# Mutations in a minibinder against a bacterial DUF695 domain-containing protein

The target is a bacterial DUF695 domain-containing protein.

Target sequence: MTDYRVSIPKENYQLVEFVQNDLPGIGVINESLCDFEPKAVFAWHLSLMVIFEDLIENGMPSEAEREIVDPFGDALDSVFKGGDLKKPNALFLARITWNRTRELIYRVYEPTPPHAYLSNMIAEKTQPRPFDYRIENDPEWELAAWHLNAARGGHT

Starting sequence of the 68-residue minibinder: PTHSELEQMAKEEAKRRYPGATRLKAQFFFLVLLGYVLFTYEGHKYQMNLEYDPEKDSLKVLETVRTD

Folding the sequences together gives this model.
């Protein structure tokens, strides 16, 4: 299924708090990817945006909403990574919670399996919350730079 | 507006704020009305985050950060 020869680093989470458009945000970023090579093996950028329904102040999810969306995110993580965690199809990059949304971001080796899973879920309407997603070819990891710079403390 | 039209609007916003910007690449999430533009300006790389306001038919720049 996955056919590459790359050592996969253990996930190492950096919590980043930020403010955007006067609203608070929380990012969980896998800083192990800051020095990951070769980038071109995981050339696909998967970004999935979930819309929260039950909010507290400042666009943040209620506890009840998190009890729905957090397990959804966990299930997606397992599906995107695939059945062989020693050779995963996807690397977790970031989870960002801001202004009624949660964005889940992955670097992907083969885009077809996650696309098929997500498109089927939408067609069957089995998702617990509305979401939108994009999978784009990005072999130089240009789309990951913002997140990885935030994990490094914003080096310029 | 379509995905393509929103992406073009986003690129035009980046060029308006950063005259001479090049290598522009935009993506927009239509369901959540959020997007971004990657670009090069004066030898550095940037990401501009945007939100579409359907009542004003316009883009709001949320933040622009240097990424290199």
């Amino acid at each position: 299924m996955t056919d590459y020869r790359v050592s996969i680093p253990k996930e190492n989470y950096q919590l980043v708090e930020f403010v955007q458009n006067d609203l608070p945000g929380i990012g969980v970023i896998n800083e192990s990817l800051c020095d990951f090579e070769p980038k071109a093996v995981f050339a696909w950028h998967l970004s999935l945006m979930v819309i929260f329904e039950d909010l507290i102040e400042n666009g943040m999810p209620s506890e009840a909403e998190r009890e729905i969306v957090d397990p959804f995110g966990d299930a997606l993580d397992s599906v995107f990574k695939g059945g062989d965690l020693k050779k995963p199809n996807a690397l977790f990059l970031a989870r960002i919670t801001w202004n009624r949304t949660r964005e889940l971001i992955y670097r992907v080796y083969e885009p077809t399996p996650p696309h098929a899973y997500l498109s089927n879920m939408i067609a069957e309407k089995t998702q617990p919350r509305p979401f939108d997603y994009r999978i784009e070819n990005d072999p130089e990891w240009e789309l990951a730079a913002w997140h990885l710079n935030a994990a490094r403390g914003g080096h310029t | 507006p379509t995905h393509s039209e929103l992406e073009q609007m986003a690129k035009e916003e980046a060029k308006r704020r950063y005259p001479g910007a090049t290598r522009l690449k935009a993506q927009f999430f239509f369901l959540v009305l959020l997007g971004y533009v990657l670009f090069t300006y004066e030898g550095h790389k940037y990401q501009m985050n945007l939100e579409y306001d359907p009542e004003k038919d316009s883009l709001k720049v949320l933040e622009t950060v240097r990424t290199d």

All structures and effects on binding described here come from computational prediction, and none has been measured.

## Step 1. K60M and E63D

With K60M and E63D, binding is predicted to be looser than in the starting sequence, which remains the working design. On binder strand 4, Lys60 hydrogen-bonds to target Asn21, while Glu63 only grazes target Val19 and Gln20. The variant cannot be placed reliably on the target. Methionine lacks the amino group of lysine, so a lost hydrogen bond is a plausible cause, but the two mutations cannot be separated.

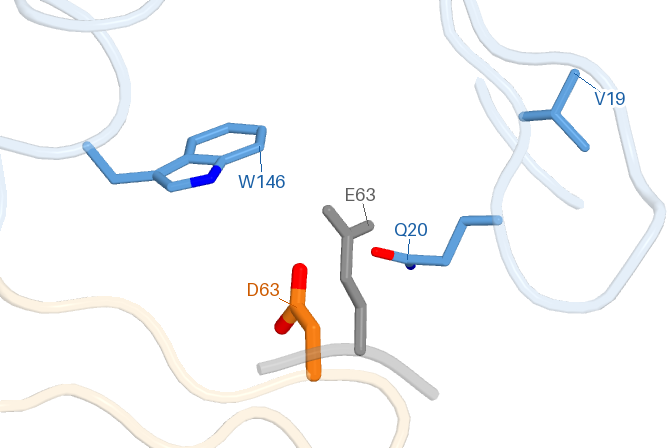
E63D, with the old side chain in gray, the new one in orange, and target Val19, Gln20 and Trp146 in blue. Here and below, any dashes link polar atoms that lie close in one sampled model; the text goes by what most predictions agree on, which may be fewer bonds.

## Step 2. V32P and Y41F

For V32P with Y41F, predicted affinity is similar to that of the working design, and neither mutation is kept. Binder loop residue Val32 rests against target Met49, Ile51 and Thr101. Proline, also small and nonpolar, retains Ile51 and Thr101. Position 41, on binder strand 2, has no consistent target contact as either aromatic residue. Losses elsewhere, including the hydrogen bond from binder Gln27 to target Arg134, carry no evident net cost.

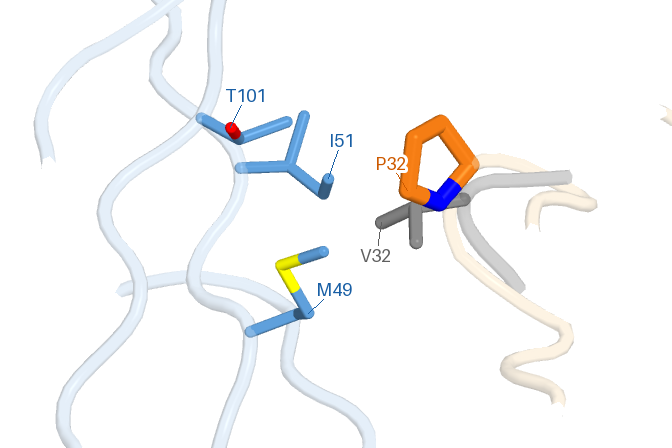
V32P beside target Met49, Ile51 and Thr101.

## Step 3. L62I

L62I yields a binder expected to grip the target less firmly than the working design, so leucine stays. Leu62, on binder strand 4, lies against target Gln20, Asn21 and Trp98, whereas the isoleucine variant has no dependable bound arrangement. The two side chains match in size and are both hydrophobic, which suggests that shape matters: isoleucine branches closer to the backbone and may fit this surface poorly.

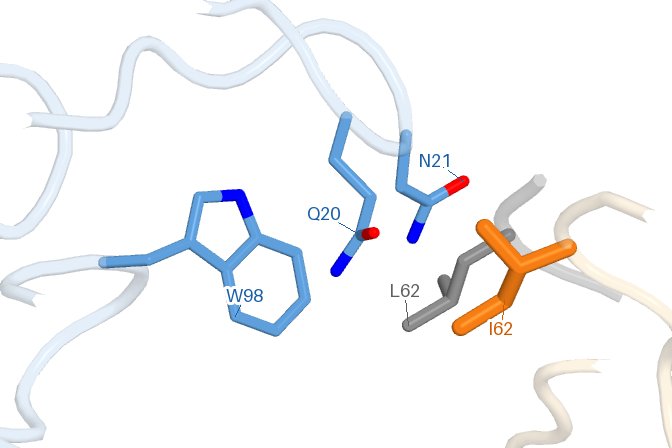
L62I with target Gln20, Asn21 and Trp98.

## Step 4. E51I

The E51I variant is expected to bind on par with the working design and is not carried forward. Glu51, on binder strand 3, brushes target Asn21 and Asn99, and isoleucine brushes only Asn99. Some other contacts lapse, including the hydrogen bond from binder Asn49 to target Gln20. Position 51 appears peripheral, with little preference between a charged and a hydrophobic side chain.

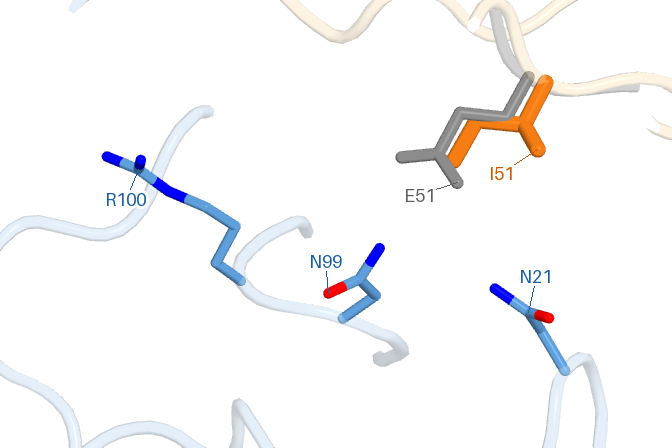
E51I near target Asn21, Asn99 and Arg100.

## Step 5. F30H

Set against the working design, F30H is judged equivalent in computed binding and is not adopted. Binder loop residue Phe30 hydrogen-bonds to target Asp132 through its backbone, and histidine does the same. A main-chain interaction needs no particular side chain, which probably explains the tolerance.

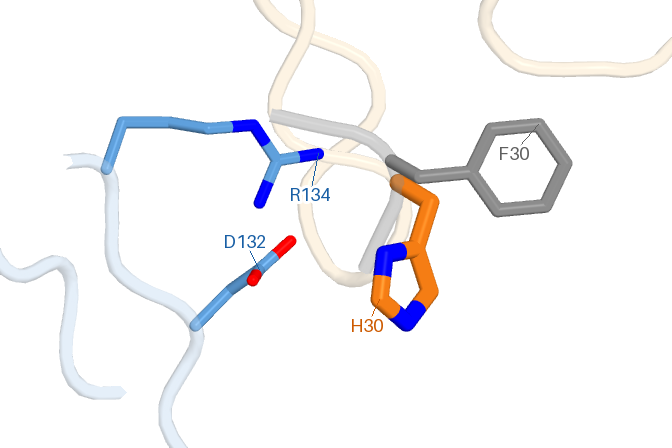
F30H alongside target Asp132 and Arg134.

## Step 6. F29G and D68S

With F29G and D68S included, the binder is predicted to fall far short of the working design, and both are dropped. Phe29, on binder strand 1, covers target strand residues Ser47, Met49, Tyr133 and Arg134, while the binder's terminal Asp68 scarcely reaches target Asn149. No reliable complex emerges for the variant. Glycine removes the whole ring and tends to destabilize strands, making F29G the likelier cause, although it is not tested alone.

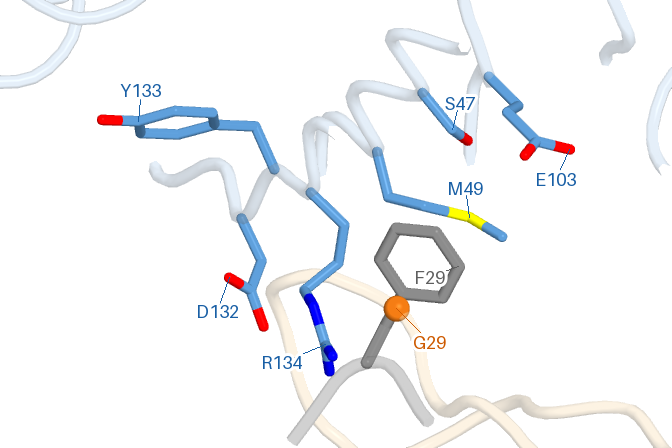
F29G, with the variant overlaid on the earlier design's pose, among target Ser47, Met49, Tyr133 and Arg134.

## Step 7. E63R

E63R is predicted to bind far more tightly than the working design, and this variant takes its place. On binder strand 4, Glu63 makes only glancing contact with target Val19 and Gln20. Arginine lies along target Phe18 and Gln20, and hydrogen-bonds to Gln20 and to the backbone of target Thr156.

Nearby, binder Val65 exchanges target Trp146 for His155 and Thr156, and binder Arg66 also meets His155. Elsewhere, binder Val32 loses target Met49. The long arginine side chain, tipped with hydrogen-bond donors, seems to link a target strand to the target's C-terminal tail and bring that tail into the interface.

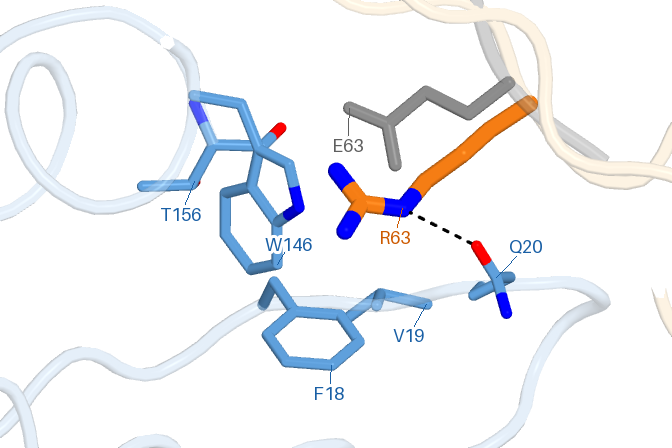
E63R with target Phe18, Val19, Gln20, Trp146 and Thr156.

## Step 8. R66S

For R66S, modelled affinity is lower than that of the working design, and arginine is retained. Arg66, on binder strand 4, leans on target His155, whereas serine merely skims target Asn149. Binder Val65 also loses His155, although binder Val32 regains target Met49. Serine is probably too short to help hold the target's tail.

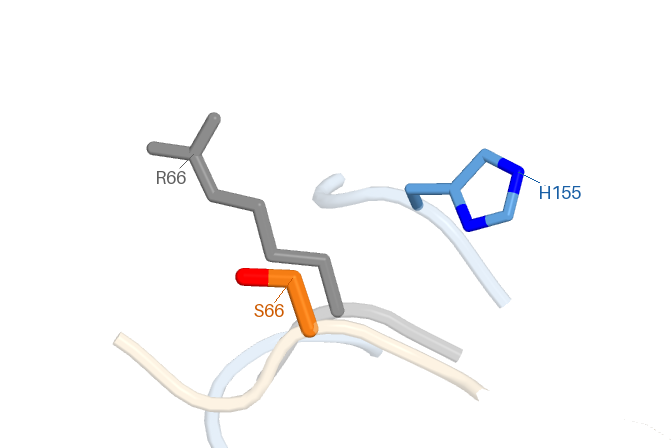
R66S next to target His155.

## Step 9. H3F and L31H

H3F and L31H yield a binder predicted to hold the target far less firmly than the working design, so neither is kept. His3, on binder helix 1, has only marginal contact with target Arg134, but binder loop residue Leu31 nestles against target Ile51, Pro130, Phe131 and Asp132. The variant's placement is uncertain. A polar histidine plausibly suits this largely nonpolar patch less well than leucine, though H3F may contribute too.

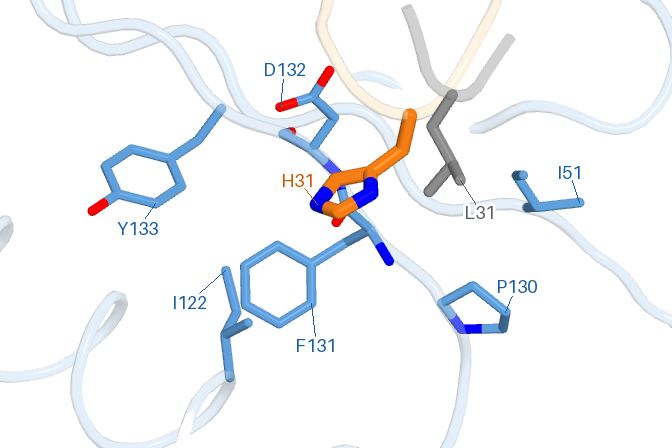
L31H, with the variant superimposed on the earlier design's pose, near target Ile51, Pro130, Phe131 and Asp132.

## Step 10. R63M

The R63M variant is expected to bind far more weakly than the working design and is discarded. Methionine still touches target Gln20 but gives up arginine's contact with target Phe18 and its hydrogen bonds to Gln20 and Thr156. Binder Val65 and Arg66 also let go of the target's tail. Gains elsewhere, including a salt bridge from binder Lys45 to target Glu142, do not compensate. Length alone therefore seems insufficient at position 63, pointing to a role for the guanidinium group.

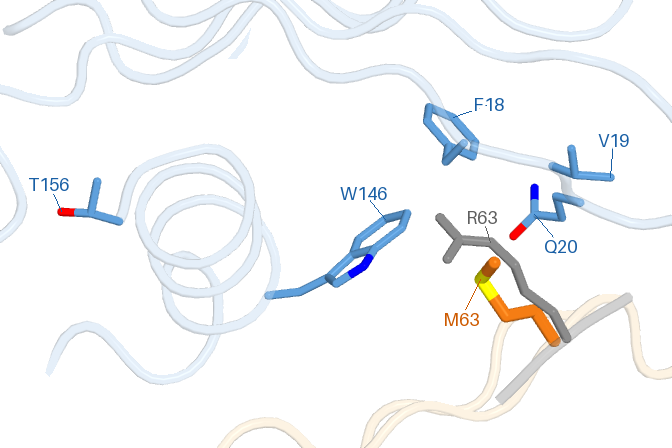
R63M with target Phe18, Val19, Gln20, Trp146 and Thr156.

## Step 11. T67M

Compared with the working design, T67M is judged far worse in predicted binding, and threonine stays. Both residues, near the binder's C-terminus, sit against Ala145 and Trp146 of a target helix, so the local contacts do not explain the drop. Binder Val32 regains target Met49, while binder Val65 loses target His155. The same loss accompanies R66S and R63M and may signal a disturbed target tail.

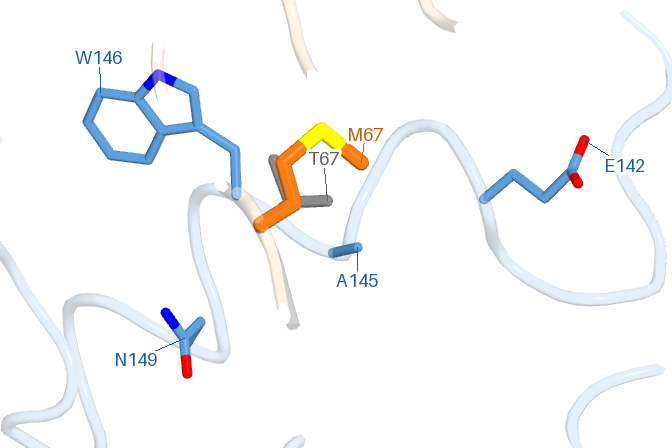
T67M beside target Glu142, Ala145, Trp146 and Asn149.

## Step 12. F30V and V32M

With F30V and V32M included, the binder is predicted to outbind the working design, and both mutations are carried forward alongside E63R. In the binder loop, Val30 preserves the backbone hydrogen bond to target Asp132. Val32 touches only target Ile51 at this stage, whereas Met32 reaches target Met49, Val50, Ile51, Phe131 and Asp132. Its longer, flexible side chain may fill this mostly hydrophobic patch more fully, but neither mutation can be credited alone.

Elsewhere, binder Tyr36 trades contact with target Leu143 for a hydrogen bond to target Glu103, and binder Lys25 picks up Leu143. Target Glu136 loses its hydrogen bond with binder Gln27 and now lies near the like charge of binder Glu7.

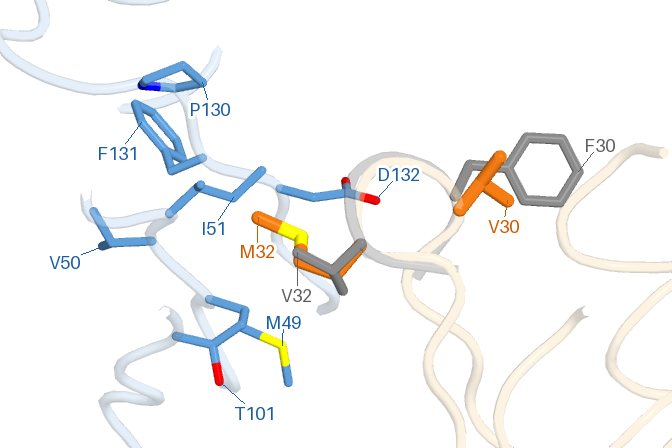
V32M and F30V with target Met49, Val50, Ile51, Phe131 and Asp132.

## Step 13. F29R

F29R is predicted to bind far more loosely than the working design and is rejected. Binder Phe29 spans target Ser47, Met49, Asp132, Tyr133 and Arg134, and with arginine no trustworthy bound structure is obtained. A flexible, charged side chain probably cannot reproduce the ring's packing, and target Arg134 may also repel it.

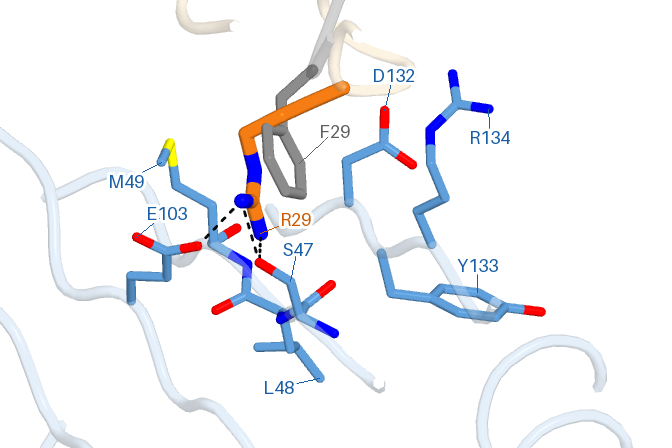
F29R among target Ser47, Met49, Asp132, Tyr133 and Arg134.

## Step 14. L62R

For L62R, computed affinity is far lower than that of the working design, which is unchanged. Binder Leu62 fits against target Gln20, Asn21 and Trp98, but the arginine variant cannot be positioned with confidence. Although arginine is favored at neighboring position 63, here its length and charge likely disrupt a close nonpolar fit against the tryptophan.

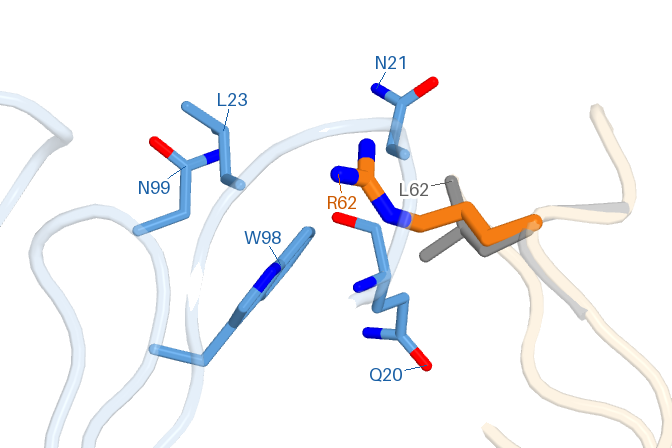
L62R, with the variant overlaid on the earlier design's pose, near target Gln20, Asn21 and Trp98.

## Step 15. R66N

R66N yields a binder modelled to grip the target about as firmly as the working design, and it is not adopted. Asparagine preserves arginine's contact with target His155. Elsewhere, binder His3 and Gln27 gain contacts with target Asp132 and Leu143, respectively, and binder Phe28 loses its backbone hydrogen bond to target Arg134. Together with R66S, this suggests that reaching His155 matters more than positive charge.

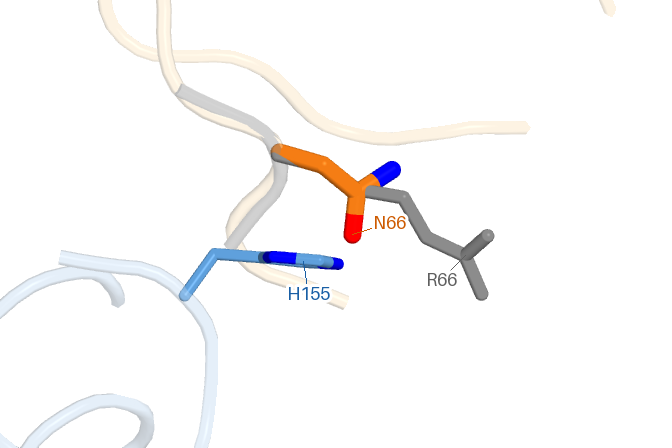
R66N next to target His155.

## Step 16. M32P and E55K

The variant with M32P and E55K is expected to bind comparably to the working design, which keeps Met32 and Glu55. Proline retains target Met49 and Ile51 and adds Thr101, but loses Val50, Phe131 and Asp132. Binder loop position 55 makes no lasting target contact with either charge. Unless E55K compensates indirectly, methionine's wider reach appears dispensable, a further reason not to assign the gain in step 12 to V32M alone.

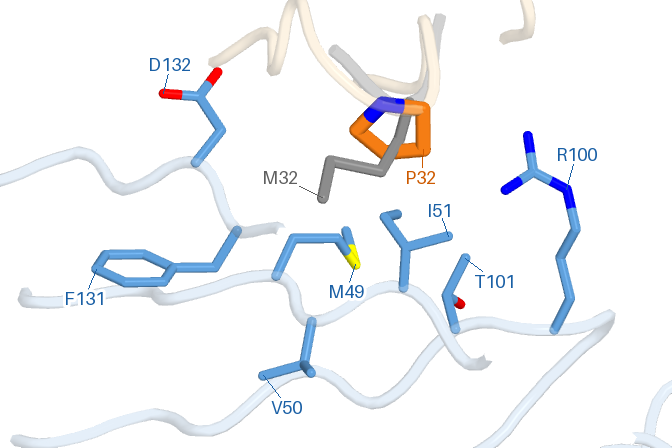
M32P with target Met49, Val50, Ile51, Thr101, Phe131 and Asp132.

## Step 17. L62S

Against the working design, L62S is judged far worse in modelled binding and is set aside. Serine keeps leucine's contact with target Gln20 but no longer reaches Asn21 or Trp98, and binder Leu31 loses target Ile51. A small polar residue presumably leaves the tryptophan surface uncovered. With isoleucine and arginine also disfavored, position 62 appears to need both the hydrophobicity and the shape of leucine.

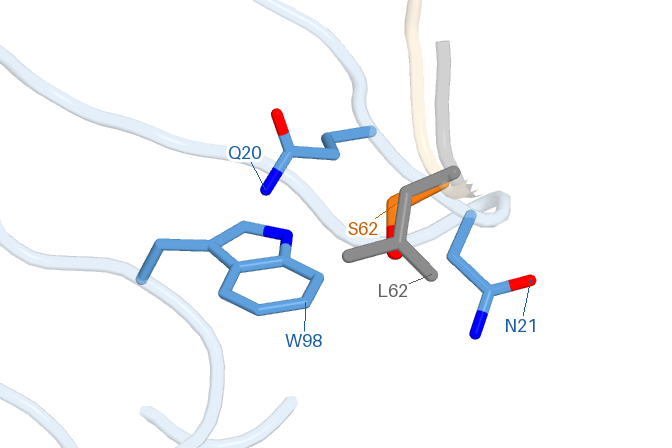
L62S with target Gln20, Asn21 and Trp98.

## Step 18. F29L

With F29L included, the binder is predicted to underperform the working design by a wide margin, so phenylalanine stays. Binder Phe29 lies across target Ser47, Met49, Asp132, Tyr133 and Arg134, whereas the leucine variant gives no well-defined complex. Since leucine is also hydrophobic, the site probably depends on the size and flat face of the aromatic ring.

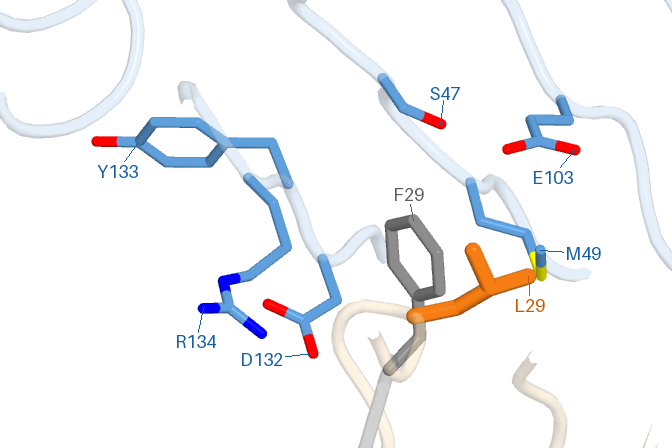
F29L, with the variant superimposed on the earlier design's pose, among target Ser47, Met49, Asp132, Tyr133 and Arg134.

## Final design

The best design is that of step 12, carrying F30V, V32M and E63R. Its interface is modelled with confidence, and its predicted binding is far better than that of the starting design.

Final sequence: PTHSELEQMAKEEAKRRYPGATRLKAQFFVLMLLGYVLFTYEGHKYQMNLEYDPEKDSLKVLRTVRTD

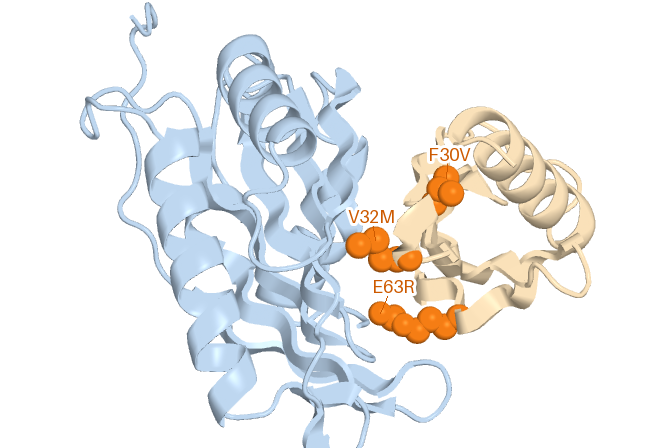
The final complex, with the target in pale blue, the binder in pale orange, and side chains that differ from the start as orange spheres.

## What the target wants from a binder

On binder strand 1 and the following loop, the predictions favor phenylalanine at position 29, against target Met49 and Tyr133. They probably also favor leucine at 31, against target Ile51 and Phe131, although it is changed only in a double mutant. Position 30 bonds to target Asp132 through its backbone and accepts varied side chains. Position 32 accommodates valine, proline or methionine, and Val30 with Met32 improves on the starting pair.

On binder strand 4 and beyond, the predictions favor leucine at 62 against target Trp98, and arginine at 63 to hydrogen-bond with target Gln20 and Thr156. They also favor keeping binder Val65 and an arginine or asparagine at 66 against target His155, and threonine over methionine at 67. Binder positions 41, 51 and 55 appear permissive for the mutations tried.

The predictions argue against replacing the ring at binder position 29, altering Leu62 even conservatively, removing the hydrogen-bond donors at 63, shortening 66 to serine and, less certainly, placing a polar residue at 31.